User: The target is a YhcH/YjgK/YiaL family protein from Methylotenera, possibly a single domain of it: MIIDTIDNIQRYAAMHALFPHVFEYIKTTDLLALPNGKHAILNDDIFVLIQRGIGQTKAESKLECHRKYIDIQLVLNGTDEMGWNPLADCQQAIDTFNTANDVHFFEDAPLNWLATPTNKFCIFFPEDAHSGMVSEHHLHKAVFKIAVNPTNQP

The starting design is a 79-residue minibinder: DDFRKRVRDIIDSFFQQGEISSSEYLRLIVASKDPRFRDLFREYLERIQGVSDEEERLELLEELYERVEEEEERLEREQ

Predicted starting complex, target first:
Amino acid sequence: MIIDTIDNIQRYAAMHALFPHVFEYIKTTDLLALPNGKHAILNDDIFVLIQRGIGQTKAESKLECHRKYIDIQLVLNGTDEMGWNPLADCQQAIDTFNTANDVHFFEDAPLNWLATPTNKFCIFFPEDAHSGMVSEHHLHKAVFKIAVNPTNQP
Amino acid sequence: DDFRKRVRDIIDSFFQQGEISSSEYLRLIVASKDPRFRDLFREYLERIQGVSDEEERLELLEELYERVEEEEERLEREQ
């Protein structure tokens, strides 16, 4: 997993073939103006989920992982206290992996909490179990989904 | 069955569109399988199916989420 400030995001451009595309989108798009919900960026290979709302407590949150997509979670307003474990440290799976929604949840308590304020981001790979929308206050965030194995690369 | 499939499809759609949180999604999926909430889910499914506006449908789903939490607390007090 990665946590950093948006000004440093270019450091991670070489980690995935489509990261430069996402970083250019962040640079050239008024994310604050996007309505809530899903916005396609590059076919099914890149999209963003815009979320606004009151956060949940740490106790209410559950760790989750994804297999098809990498997450880049950028906080636009507020602070998200995201939980994190290496997936290998999770032993209490809830149900089976949900292929249709690309998600698996865990009852395991996070060993790490990552305070992610405005203009900071996290990158979560499939090996990163994470939770989010953790705040006592209103949050505005962008959750980018990048296909681990893109169907089309230039 | 057909009821569970329809409930699941609605909840999955809103989650895939980023309209509900992972916590809400998980709570609704688990609750939808619990017989104690069957009548509550049936009521809201009928109401959601009677509305074409997606914002109104989302408001009903959020109301269902709150009602599940309230009912769960009530049942825990009654044991």

Where does it sit?

Model: All structures and binding effects here are predictions, and none has been measured. The site spans the target's strand residues Lys38, Gln51, Glu64 and Phe105, helical Glu60 and Asn101, and loop residues including Gln56, Lys62, Ile94, Asp95, Asn98 and Met133. The binder faces it mainly with its first two helices.

User: What does E19Y+Y25V do to the binder in the first round?

Model: The pair is disfavored by the calculation. In the starting design, loop residue Glu19 only brushes the target's Asn36 and Gly37, while Tyr25 in helix 2 hydrogen-bonds to the target's Asn98 and Asn101 and rests against Phe105. Valine has neither the ring nor the hydroxyl for that job, but the variant cannot be placed reliably, and the two mutations cannot be judged separately.

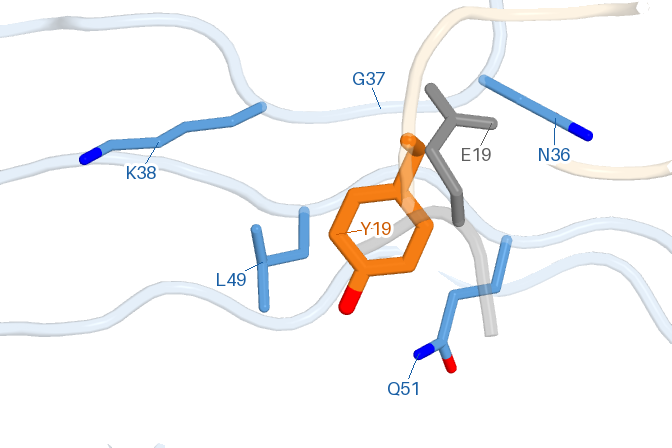
E19Y near the target's Asn36, Gly37 and Lys38, with the old side chain gray, the new one orange and target residues blue. Here and below, any dashes link polar atoms that lie close in one sampled model; the description keeps to bonds found in a majority of the models.

User: And Q16E+Q17H, in helix 1?

Model: It scores below the starting design, with no dependable binding position. The binder's Gln16 normally hydrogen-bonds to the target's Asn101, and Gln17 makes a backbone-to-backbone hydrogen bond with the target's Lys38. Either replacement could disturb this edge of the interface, so the starting design remains the running best.

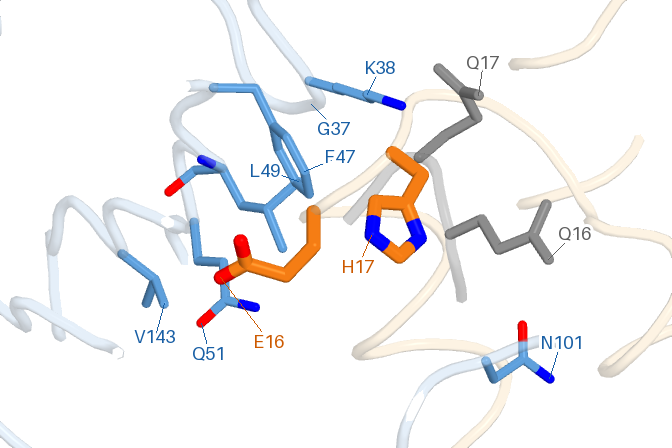
Q16E+Q17H overlaid on the earlier pose, near the target's Lys38, Leu49 and Asn101.

User: What about S21A, in the loop before helix 2?

Model: It brings a large predicted gain and becomes the running best. The binder's Ser21 has no persistent partner, and Ala21 only grazes the target's Gln51, while the binder's Ser23 loses its hydrogen bond to the target's Gln56. These contacts do not explain the gain. A small nonpolar group may simply be easier to tuck against the target than an unpaired hydroxyl.

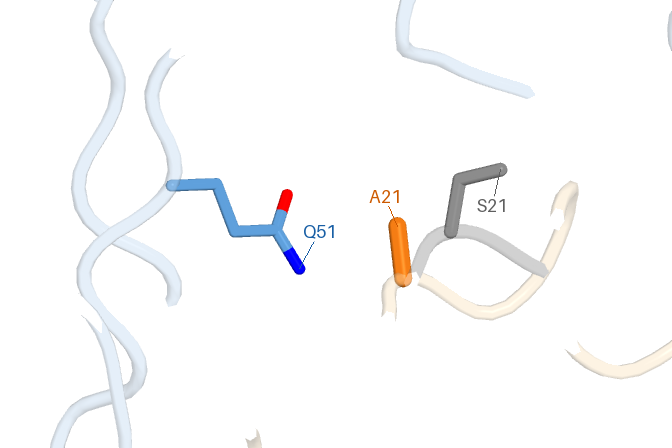
S21A beside the target's Gln51.

User: With Ala21 in place, how does Q17N fare?

Model: It scores far below the running best, and its placement is uncertain. Gln17 bonds to the target's Lys38 through the backbone, which asparagine also has, so the contact alone gives no explanation. Asparagine is less suited to helices and might distort the end of helix 1.

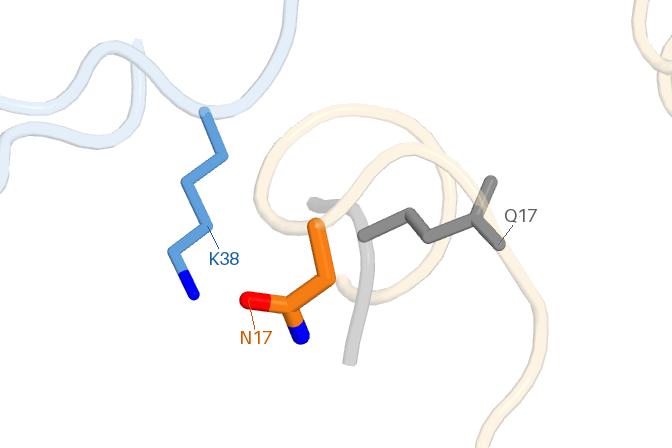
Q17N superimposed on the earlier pose, beside the target's Lys38.

User: What happens with Q16S?

Model: The modelled interaction gets much weaker. The binder's Gln16 both lies against the target's Asn101 and hydrogen-bonds to it, whereas Ser16 makes only glancing contact with Asn101 and Lys38. Serine can form hydrogen bonds, but it is probably too short to make this one.

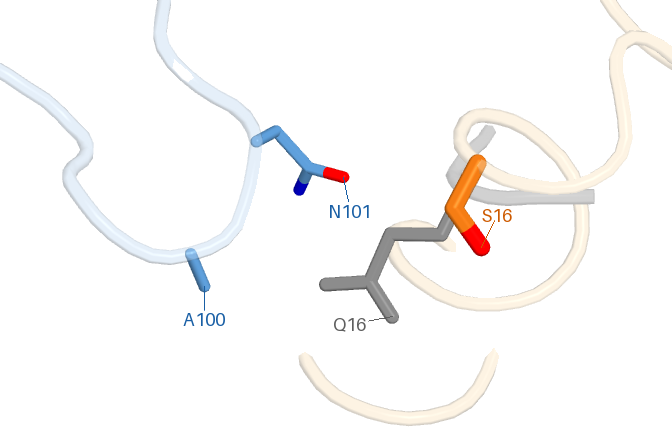
Q16S near the target's Ala100 and Asn101.

User: How about S23H, near the start of helix 2?

Model: The calculation favors it, and His23 joins Ala21 in the running best. By this stage the binder's Ser23 hardly reaches the target's Gln56, while histidine settles against both Gln56 and Met133. Its flat, partly polar ring plausibly suits a patch made of an amide and a greasy methionine, covering surface that serine leaves open.

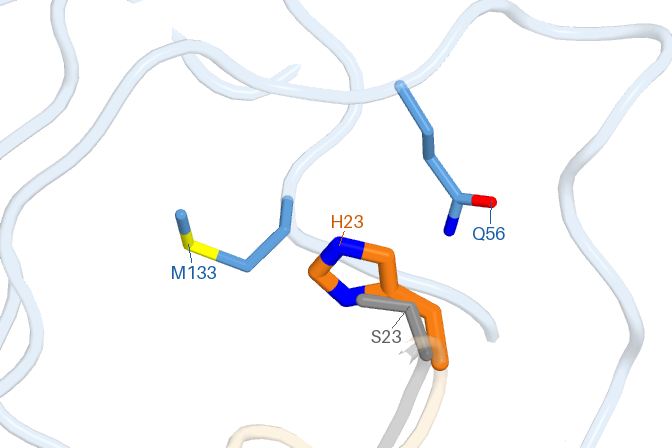
S23H with the target's Gln56 and Met133.

User: What does Y25F do?

Model: It gives a large predicted loss, with no trustworthy arrangement of the complex. The binder's Tyr25 hydrogen-bonds to the target's Asn101 and leans on Phe105. Phenylalanine keeps the ring and removes only the hydroxyl, which suggests that aromatic packing is not enough here and the polar tip helps fix the binder's position.

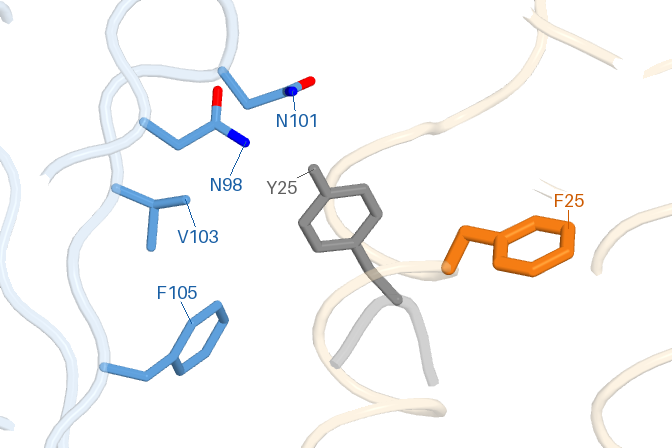
Y25F among the target's Asn98, Asn101, Val103 and Phe105.

User: And A21L?

Model: This is strongly disfavored by the calculation. Leu21 makes fuller contact with the target's Gln51 than alanine does, but the binder shifts. Its Gln16 loses the hydrogen bond to the target's Asn101, and its Ser22 comes away from Phe105. The likely reading is that leucine is too bulky, gaining local contact by displacing its neighbors.

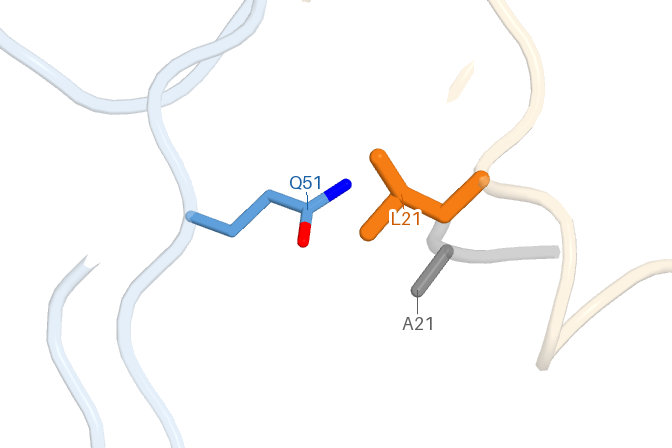
A21L beside the target's Gln51.

User: What comes of Q16N+H23A?

Model: Together they score far below the running best. Asn16 only skims the target's Lys38, Ala100 and Asn101, without glutamine's hydrogen bond. Ala23 gives up histidine's contact with the target's Met133 and scarcely meets Gln56. Both side chains get shorter and both lose contacts, so the loss cannot be assigned to either one.

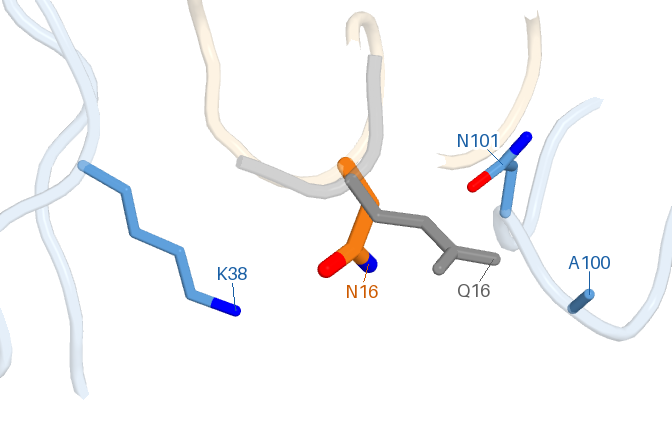
Q16N, one mutation of the pair, near the target's Lys38, Ala100 and Asn101.

User: What about Q16E by itself?

Model: The predicted loss is large, and the binder has no reliable placement. Glutamate matches glutamine's length, but it is charged and cannot donate a hydrogen bond, which may spoil the pairing with the target's Asn101. Taken with serine and asparagine, this suggests that position 16 needs both reach and a neutral amide.

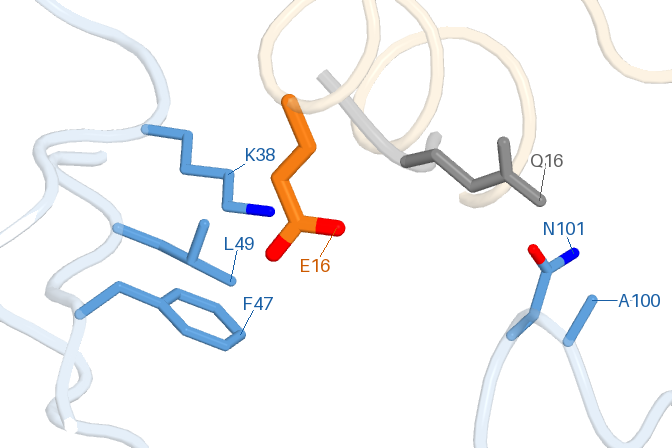
Q16E laid onto the earlier pose, near the target's Lys38, Ala100 and Asn101.

User: How does D12I+L26F compare?

Model: It falls far below the running best, leaving the binding geometry uncertain. The binder's Asp12 in helix 1 hydrogen-bonds to the target's Asn101, which isoleucine's side chain cannot do. Leu26 in helix 2 nestles among the target's Lys62, Ile94 and Phe105, where a rigid ring may be too large. Either change, or both, could be responsible.

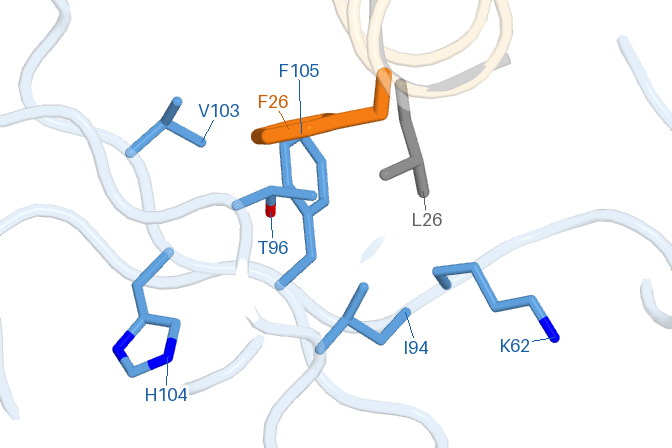
L26F overlaid on the earlier pose, among the target's Lys62, Ile94 and Phe105.

User: And L26I alone?

Model: The modelled interaction becomes much weaker. Ile26 keeps contact with the target's Ile94 and Phe105 but loses Lys62, and the binder moves. Isoleucine has the same size and greasiness as leucine but branches closer to the backbone, so this spot appears to select for shape.

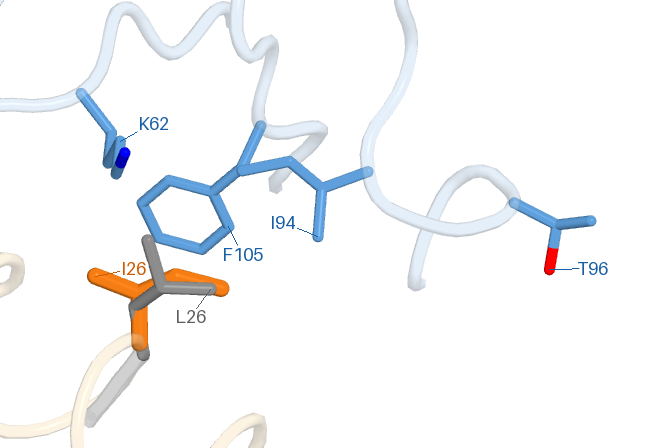
L26I with the target's Lys62, Ile94, Thr96 and Phe105.

User: What is the result of F15Y+E69K?

Model: The pair is favored by the calculation, and both mutations enter the running best. In helix 4, the binder's Glu69 sits near the target's Glu60, where the like charges should repel, and Lys69 forms a salt bridge there instead. In helix 1, Phe15 lies against the target's Asn101 and Val103, while Tyr15 keeps only Asn101. The charge reversal is the more obvious explanation, but neither mutation is tested alone.

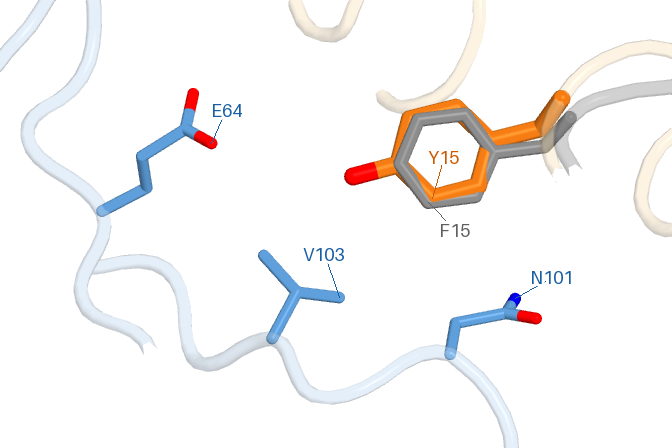
F15Y near the target's Glu64, Asn101 and Val103.

User: What about K33R, further along helix 2?

Model: It scores about level with the running best, so Lys33 stays. Lysine and arginine each form a salt bridge with the target's Asp95. That contact seems to be served equally well by either long, positively charged side chain.

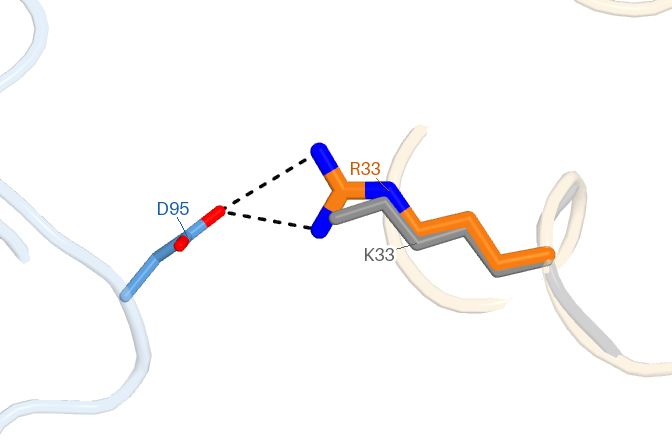
K33R beside the target's Asp95.

User: How does A21P+Y25F turn out?

Model: It is a large predicted loss, and the binder adopts a different pose. Ala21's light contacts with the target's Gln51 and Met133 disappear, as do Tyr25's hydrogen bonds to Asn98 and Asn101 and its packing against Phe105. Neither new residue finds a lasting partner. Proline may constrain the loop, but Y25F is already strongly disfavored alone, so proline's share is unknown.

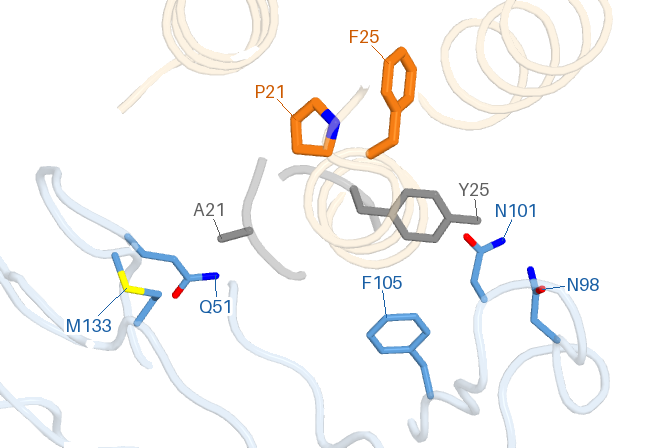
A21P+Y25F with the target's Gln51, Asn98, Asn101, Phe105 and Met133.

User: And Q17N on the current running best?

Model: Once more the calculation strongly disfavors it and gives no dependable pose. The mutations adopted since the earlier Q17N round do not make asparagine acceptable. Gln17's backbone bond to the target's Lys38 may depend on local helix shape, though that remains an inference.

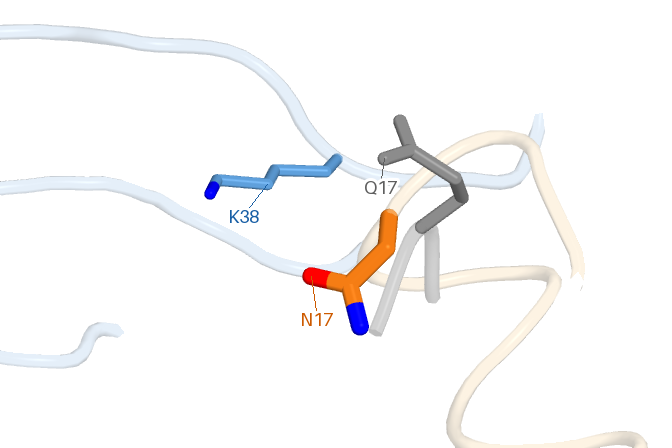
Q17N superimposed on the preceding design's pose, next to the target's Lys38.

User: Which design comes out best overall?

Model: The one carrying F15Y+S21A+S23H+E69K, which scores far above the start and has a confidently predicted interface.

Its sequence is: DDFRKRVRDIIDSFYQQGEIASHEYLRLIVASKDPRFRDLFREYLERIQGVSDEEERLELLEELYERVKEEEERLEREQ

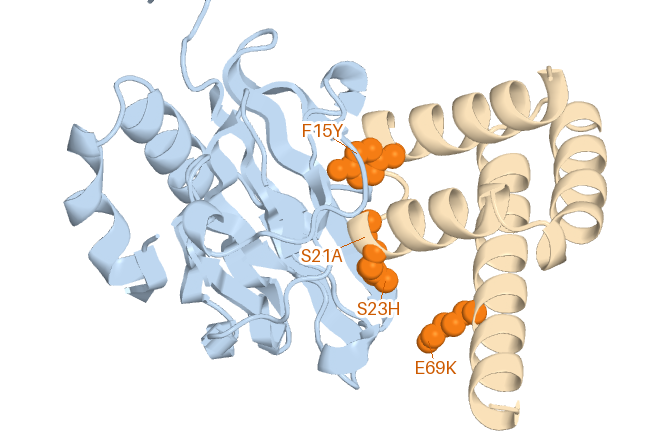
The whole final complex, with the target pale blue, the binder pale orange and the side chains that differ from the start as orange spheres.

User: So what does this target want from a binder?

Model: The predictions favor a polar cluster around the target's Asn101, with hydrogen bonds from the binder's Asp12, Gln16 and Tyr25 and the ring of Tyr15 alongside. Gln16 appears to need its full length and amide, and Tyr25, which also bonds to the target's Asn98, its hydroxyl. Gln17 is best kept for its backbone bond to the target's Lys38.

Next to this cluster, the binder's Ser22, Tyr25 and Leu26 gather around the target's Phe105, with Ser22 also bonding to Glu64 and Leu26 reaching Lys62 and Ile94. Small alanine is favored at binder position 21, and a histidine ring at 23 against the target's Gln56 and Met133.

The target's acidic residues pair with positive side chains: the binder's Lys33 or Arg33 for Asp95, and Arg27 and Lys69 for Glu60. The binder's Glu73 still puts a like charge near Glu60, and changing it is untested.

The predictions argue against bulk at binder position 21, a shorter or acidic residue at 16, asparagine at 17, removing the hydroxyl at 25 and reshaping the leucine at 26. At these positions, even a close chemical relative can bring a large predicted loss.